# Design review: a nanobody against a Runella DUF2642 protein

The site on this DUF2642 domain-containing protein from Runella poses a problem of mixed chemistry. It is built mostly from strands, where leucines and a phenylalanine lie among charged and polar side chains. A binder has to cover the greasy surface while leaving the polar groups either hydrated or paired.

Target sequence: MGKRLIRVFQAQLSARTSELLNREINVVLKSDQTFFGRCLKIENQLLFLEDQRMHLHTLAFTQIDTVVYDQSATF

Starting nanobody (VHH): EVQLVESGGGVVQPGGSLRLSCAASGSTSSIDAMYWYRQAAGIERELIATIYSDGSTVYVDSVKGRFTISRDNSENTMYLQMNSLRAEDTGLYYCAAISYRGGRLSDYWGQGTLVTVSS

The two are predicted to dock like this:
């Protein structure tokens, strides 16, 4: 298995901002909807995500369940 | 540049209502979303309500069913209707706006309006 999936739960987002910035991430909402994109900023209980069509998504922490990213490309 | 000015704060009794306004001026055409935050003394400010450009809204559980965020389609003004107010709703209420254009993310903040729910 060549993949390393890292899971960051909503309560950890503020503490783990530097790990997520400018990284391609999957944001899983409590509704089970998912967003994929590059994390531009995490601040003031908001996660700012730019998708592959260059659209901004501003996701409130209260709607987020987890953030998942693949770290295997760095190993 | 965007300037935000809150108004409508005041003193109310528990169970009362207030309507806050947030007027935006300046380069407002690029605003993607607008927010209400509140801050009680000695606590980090809390995001309580969001309205997106498509009209969709998100609330934290503590205000759901009591607060309604809205936006005037023809005006650059956001509102927060606060009903069934409680002592724990006391705090300084800020509006904020996010713009995203040309790959540039900007956030703007008002100075806050004070809401006091006195028992």
């Amino acid at each position: 298995m060549g993949k390393r999936l890292i899971r960051v739960f909503q309560a950890q987002l503020s503490a783990r901002t530097s790990e997520l910035l400018n990284r391609e991430i999957n944001v899983v909402l409590k509704s089970d909807q998912t967003f994929f994109g590059r994390c531009l900023k995490i601040e003031n209980q908001l996660l700012f995500l730019e998708d592959q069509r260059m659209h901004l998504h501003t996701l409130a922490f209260t709607q987020i369940d987890t953030v998942v990213y693949d770290q295997s490309a760095t190993f | 540049e965007v300037q935000l000015v809150e108004s409508g704060g005041g003193v109310v009794q528990p169970g009362g209502s207030l309507r806050l306004s947030c007027a935006a001026s300046g380069s407002t055409s690029s605003i993607d979303a607008m927010y209400w935050y509140r801050q009680a003394a000695g606590i980090e400010r809390e995001l309580i309500a969001t309205i997106y450009s498509d009209g969709s809204t998100v609330y934290v559980d503590s205000v759901k069913g009591r607060f309604t965020i809205s936006r005037d389609n023809s005006e650059n003004t956001m509102y927060l209707q606060m009903n069934s107010l409680r002592a724990e709703d006391t705090g300084l209420y800020y509006c904020a706006a996010i713009s995203y254009r040309g790959g540039r993310l900007s956030d703007y903040w008002g100075q806050g309006t004070l809401v006091t729910v006195s028992s």

All structures and changes in binding described here are computed predictions, and none has been checked by experiment. Numbering runs sequentially along each chain, and residues belong to the nanobody unless marked as the target's. Each step mutates the baseline, the best design up to that point.

## 1. Positions 33 and 105

Ala33 to Thr in CDR1, with Leu105 to Phe in CDR3, is predicted to be severely damaging. Ala33 grazes target Thr58, while Leu105 rests against target Lys41, Phe48 and Leu56. The variant cannot be placed reliably, so its contacts offer no explanation.

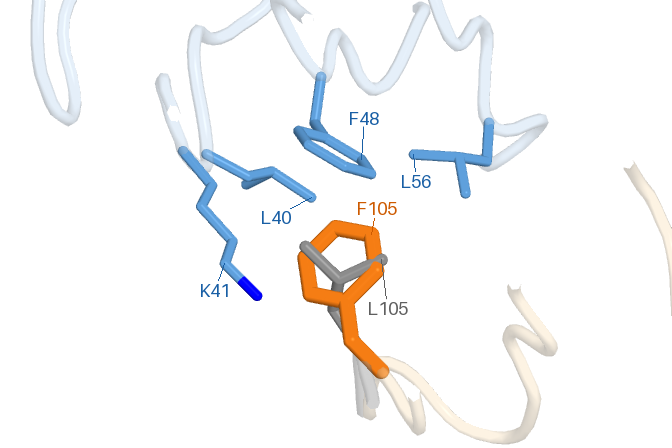
Leu105 (gray) to Phe (orange), with target Leu40, Lys41, Phe48 and Leu56 in blue. Dashes in these pictures mark polar contacts in a single prediction; the text goes by what most predictions agree on, which may be fewer bonds.

## 2. Positions 100 and 107

Tyr100 to Leu plus Asp107 to Asn, both in CDR3, is predicted to be very damaging. Tyr100 covers target Leu40, Glu50 and Leu56 and hydrogen-bonds to that glutamate. The variant's placement is uncertain, but losing the ring and hydroxyl may outweigh removing a negative charge near target Glu43.

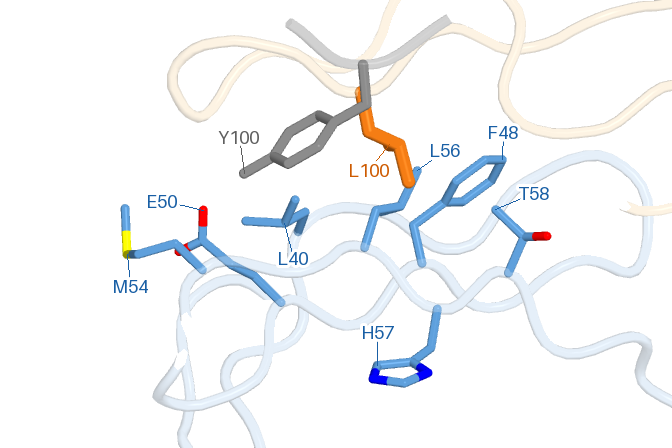
Tyr100 to Leu, overlaid on the baseline pose near target Leu40, Glu50 and Leu56.

## 3. Positions 105 and 107

Leu105 to Lys and Asp107 to Lys together are predicted to be highly damaging. No dependable complex emerges. Lys107 could complement target Glu43, but Lys105 would bring positive charge to a hydrophobic patch beside target Lys41, a plausible penalty.

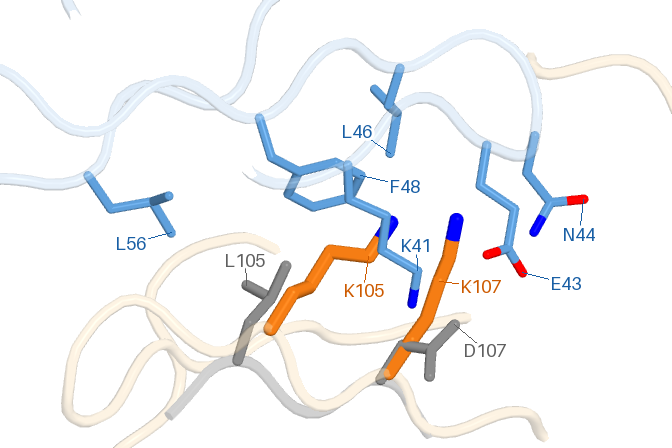
Leu105 to Lys and Asp107 to Lys, overlaid near target Lys41, Glu43 and Phe48.

## 4. Positions 35 and 100

Changing Tyr35 to Trp and Tyr100 to Met is predicted to be damaging. In CDR1, Tyr35 lies against target Leu46 and hydrogen-bonds to target Thr58. Both mutations remove a bonding hydroxyl, though the new geometry is too uncertain to assign a cause.

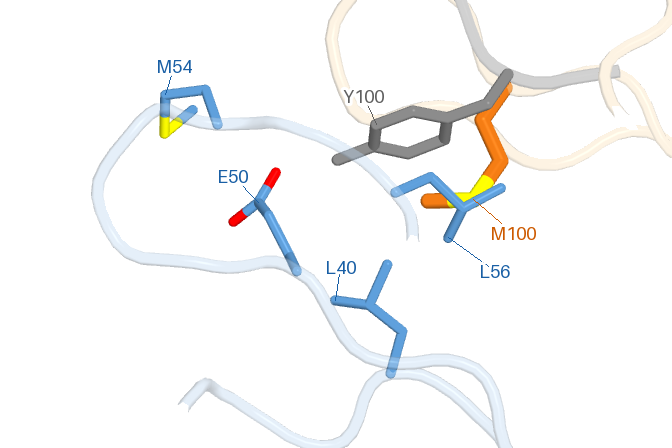
Tyr100 to Met, overlaid near target Leu40, Glu50 and Leu56.

## 5. Positions 33 and 59

Ala33 to Arg, paired with Tyr59 to Ser in CDR2, is predicted to be strongly damaging. The original residues only brush target Thr58 and Thr62, respectively. Arginine may be too bulky here, but there is no trustworthy pose to check.

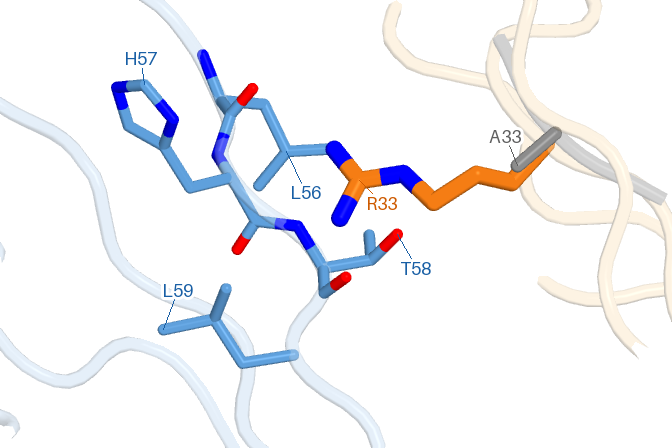
Ala33 to Arg, overlaid near target Leu56 and Thr58.

## 6. Positions 33, 52 and 100

The combination of Ala33 to Leu, Tyr52 to Arg and Tyr100 to Gly is predicted to be severely damaging. Tyr52, in CDR2, hydrogen-bonds to the target's Thr58 backbone and Gln63. The variant has no reliable placement; glycine presumably forfeits Tyr100's packing and loosens CDR3.

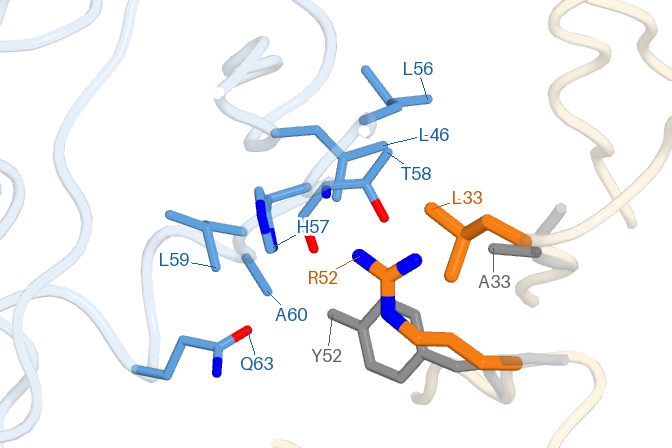
Tyr52 to Arg and Ala33 to Leu, overlaid near target Thr58 and Gln63.

## 7. Positions 35, 58 and 105

Tyr35 to Phe, Val58 to Ile and Leu105 to Trp are jointly predicted to be damaging. Val58, in CDR2, skims target Ala60, Thr62 and Gln63. Phe35 lacks the hydroxyl that bonds to target Thr58, and Trp105 may crowd its patch, but the uncertain pose leaves both ideas open.

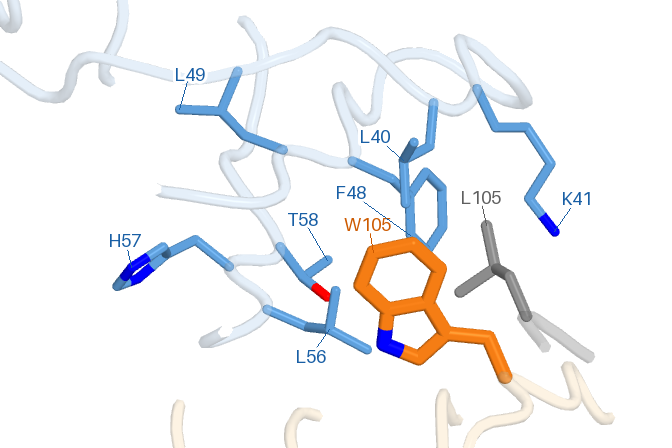
Leu105 to Trp beside target Lys41, Phe48 and Leu56.

## 8. Positions 33, 35 and 105

Ala33 to Thr, Tyr35 to Pro and Leu105 to Phe are predicted to be strongly advantageous, and all three enter the baseline. Phe105 keeps leucine's partners and adds target Leu40. Thr33 still grazes target Thr58, while Pro35 gives up the hydrogen bond there and most contact with target Leu46. Nearby, Asp32 now bonds to target Thr58 and leans on target Leu56. Tyr100 loses its packing against target Glu50 but keeps the hydrogen bond.

Only Pro35 separates this variant from step 1, so proline makes the difference in this background. Since it hardly meets the target, it probably acts by removing bulk or constraining the backbone, letting CDR1 settle differently.

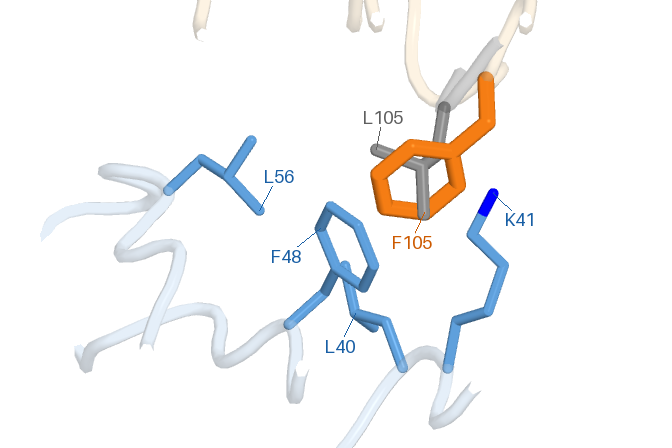
Leu105 to Phe beside target Leu40, Lys41, Phe48 and Leu56.

## 9. Positions 32 and 58

Asp32 to Met with Val58 to Tyr is predicted to be damaging. Met32 adds target Phe48, and Tyr58 reaches target Ala60 and bonds to target Thr62. However, the hydrogen bonds from Asp32 to target Thr58 and from Tyr100 to target Glu50 disappear. The added contacts apparently do not repay that loss.

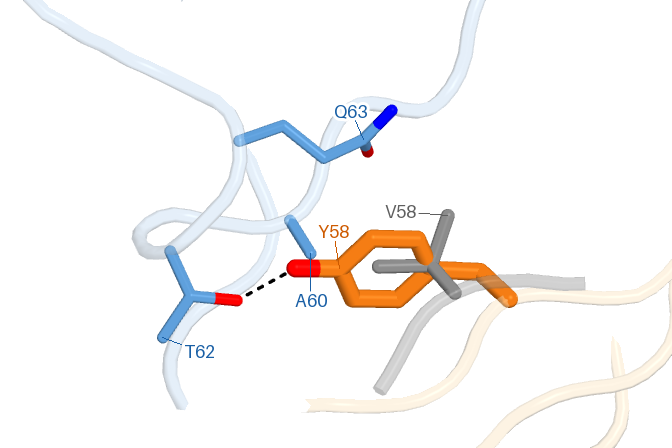
Val58 to Tyr beside target Ala60, Thr62 and Gln63.

## 10. Positions 32 and 35

Mutating Asp32 to Leu and Pro35 to Asn is predicted to be very damaging. Leu32 retains target Leu56 but loses the bond to target Thr58, and Asn35 remains peripheral. Tyr100 also loses its contacts with target Leu40 and Glu50, suggesting that changes in CDR1 propagate to CDR3.

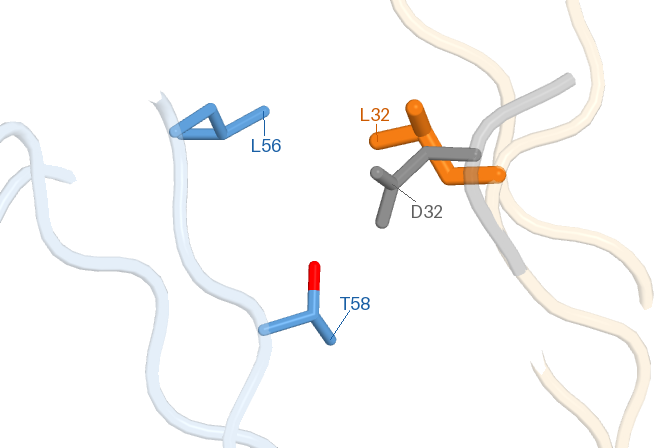
Asp32 to Leu beside target Leu56 and Thr58.

## 11. Positions 35 and 52

Pro35 to Tyr alongside Tyr52 to Thr is predicted to be highly damaging. Tyr35 regains target Leu46, while Thr52 meets target Thr58 without tyrosine's hydrogen bonds. The nanobody shifts, gaining some packing elsewhere but breaking the framework bonds from Tyr37 to target Asn44 and from Arg45 to target Gln45. Restored bulk at position 35 is a plausible cause.

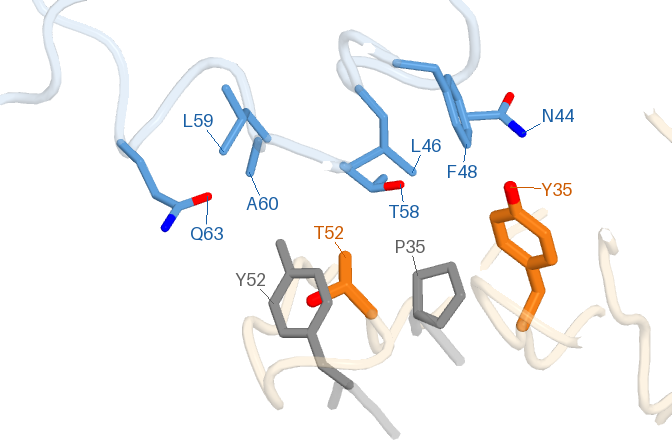
Tyr52 to Thr and Pro35 to Tyr beside target Leu46, Thr58 and Gln63.

## 12. Positions 52 and 59

Tyr52 to Ser and Tyr59 to Phe are predicted to be tolerated, with essentially no change, so the baseline stands. Ser52 has no persistent target contact, and Phe59 still just brushes target Thr62. Tyr52's hydrogen bonds therefore appear dispensable.

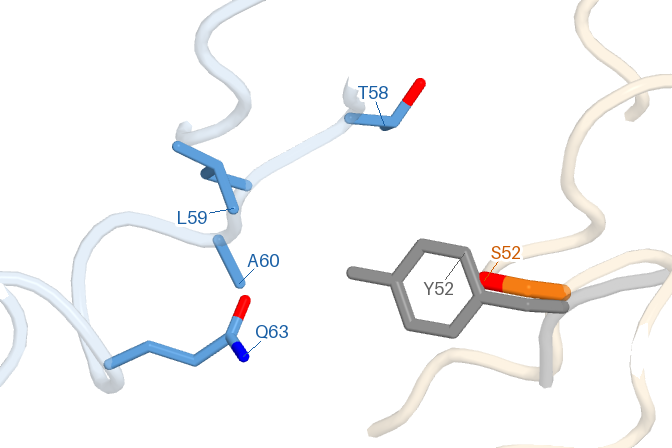
Tyr52 to Ser, with target Thr58, Ala60 and Gln63.

## 13. Positions 100, 105 and 107

Together, Tyr100 to Phe, Phe105 to Tyr and Asp107 to Asn are predicted to be severely damaging. Phe100 loses target Leu40 and the bond to target Glu50. Tyr105 bonds to target Thr58 but leaves target Leu40 and Lys41. Asn107 trades a salt bridge with target Lys41 for a hydrogen bond to target Glu43. Any of these losses could contribute.

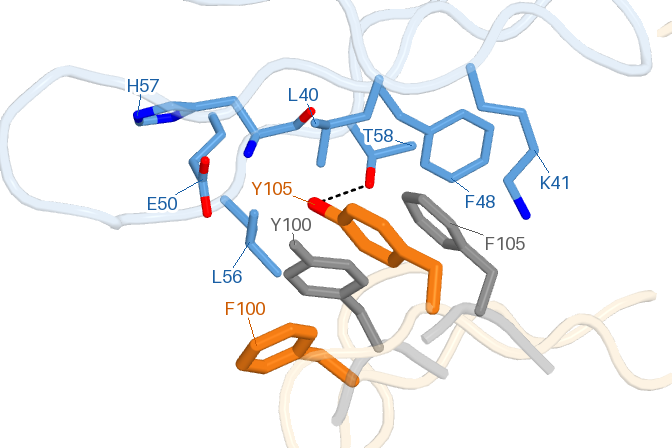
Phe105 to Tyr and Tyr100 to Phe beside target Leu40, Glu50 and Thr58.

## 14. Positions 98 and 105

Ile98 to Val plus Phe105 to Leu is predicted to be tolerated, roughly matching the baseline without replacing it. In CDR3, Val98 still meets target Phe48, and Leu105 keeps all of phenylalanine's partners. Somewhat smaller hydrocarbon side chains seem sufficient here.

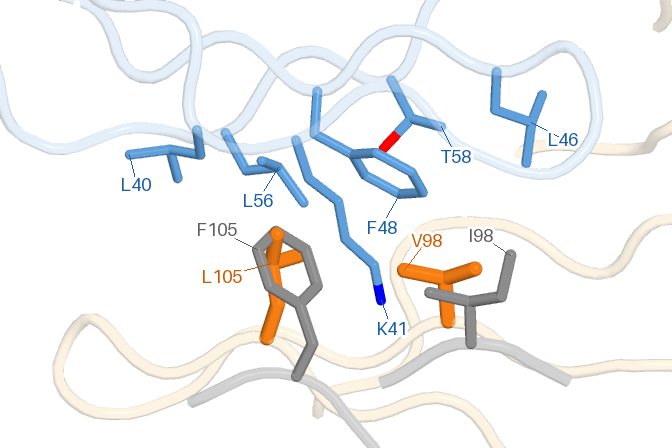
Phe105 to Leu and Ile98 to Val beside target Leu40, Phe48 and Leu56.

## 15. Positions 32, 105 and 107

Asp32 to Gln, Phe105 to Asn and Asp107 to His are predicted to be very damaging. No convincing pose is found. A polar amide probably suits target Phe48 and Leu56 poorly, and histidine cannot reproduce the salt bridge to target Lys41.

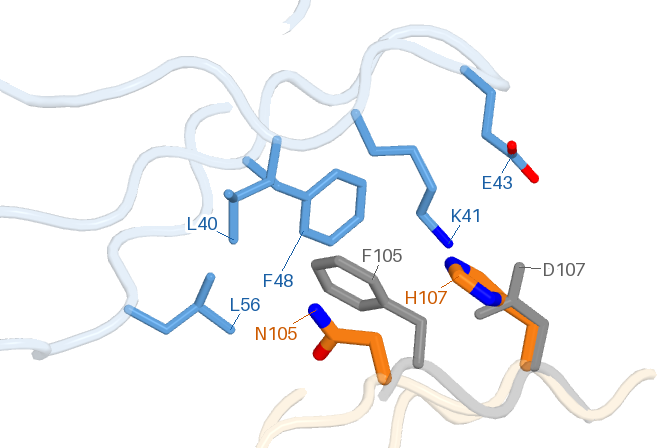
Phe105 to Asn and Asp107 to His, overlaid near target Lys41, Glu43 and Phe48.

## 16. Positions 52 and 106

Tyr52 to Thr with Ser106 to Tyr is predicted to be advantageous, and both join the baseline. Thr52 gives up tyrosine's hydrogen bonds and only skims target Thr58, which now bonds to Thr33 instead of Asp32. Position 106, in CDR3, makes no lasting target contact before or after. The contacts do not clearly explain the gain, and neither mutation can be credited alone.

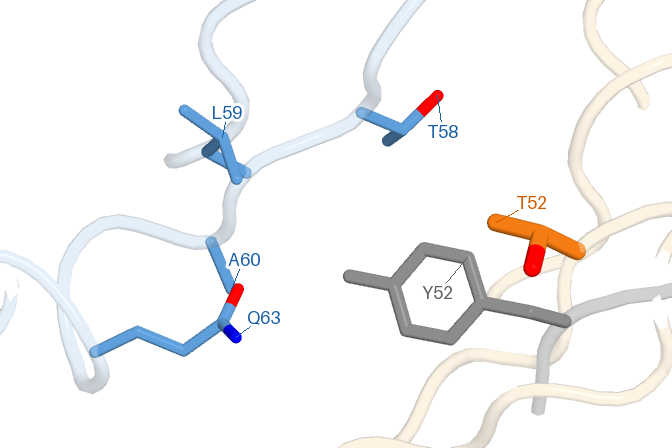
Tyr52 to Thr, with target Thr58, Ala60 and Gln63.

## 17. Positions 100 and 105

Combining Tyr100 to Leu with Phe105 to Tyr is predicted to be strongly damaging. Both positions release target Leu40, Leu100 cannot bond to target Glu50, and Tyr105 leaves target Lys41. Asp32 also slips off target Leu56. The resemblance to step 13 suggests that this cluster of CDR3 contacts matters.

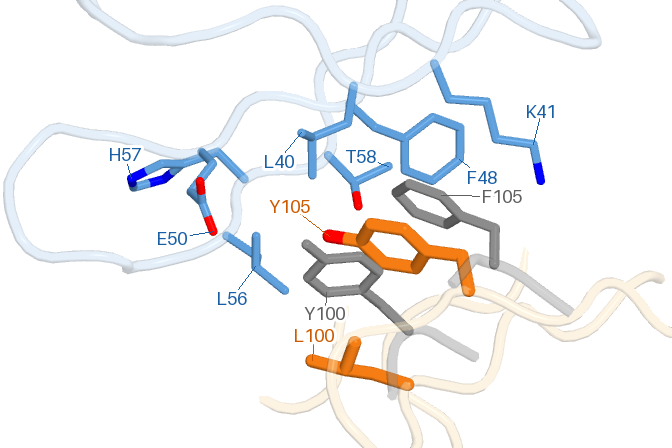
Phe105 to Tyr and Tyr100 to Leu beside target Leu40, Glu50 and Leu56.

## 18. Positions 33, 59 and 105

Thr33 to Asp, Tyr59 to Asp and Phe105 to Met are predicted to be highly damaging. They alter a hydrogen-bond partner of target Thr58 and the ring covering target Phe48. Stripping water from new carboxylates may be costly, but without a reliable pose the cause is unresolved.

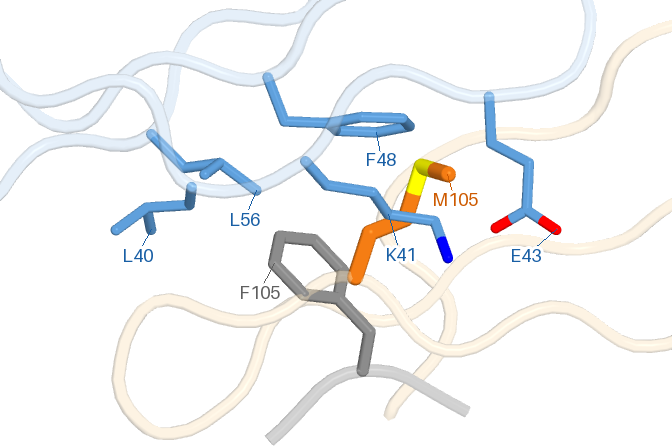
Phe105 to Met, overlaid near target Leu40, Phe48 and Leu56.

## The resulting design

The best design comes from step 16 and is predicted to bind far better than the start. It carries Ala33 to Thr, Tyr35 to Pro, Tyr52 to Thr, Leu105 to Phe and Ser106 to Tyr.

Final sequence: EVQLVESGGGVVQPGGSLRLSCAASGSTSSIDTMPWYRQAAGIERELIATITSDGSTVYVDSVKGRFTISRDNSENTMYLQMNSLRAEDTGLYYCAAISYRGGRFYDYWGQGTLVTVSS

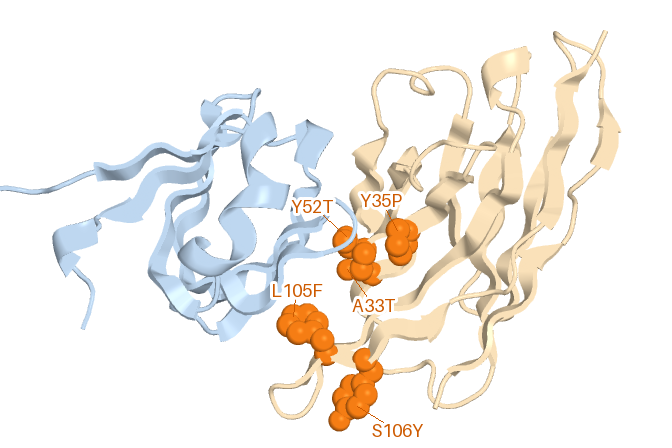
The final complex, with the target pale blue, the nanobody pale orange and its mutated side chains as orange spheres.

## What this target wants

The predictions favor hydrophobic CDR3 side chains over target Leu40, Phe48 and Leu56: Ile or Val at 98, Phe or Leu at 105, and Tyr at 100, whose hydroxyl also reaches target Glu50. Asp107 pairs with target Lys41 despite the nearby target Glu43.

In CDR1 they favor Pro35, with Asp32 against target Leu56 and Thr33 bonding to target Thr58. Position 52 can be small and polar. Framework residues Tyr37, Arg45, Leu47 and Trp109 hold the target's Asn44 and Gln45 loop, although their substitution is untested, while Val58 and Val60 meet target Gln63 and Thr62.

The predictions disfavor replacing Tyr100, restoring Tyr35, making position 32 hydrophobic, or placing charge at 33 or polarity at 105. Most of these warnings come from combined mutations, so they are less certain for any single residue.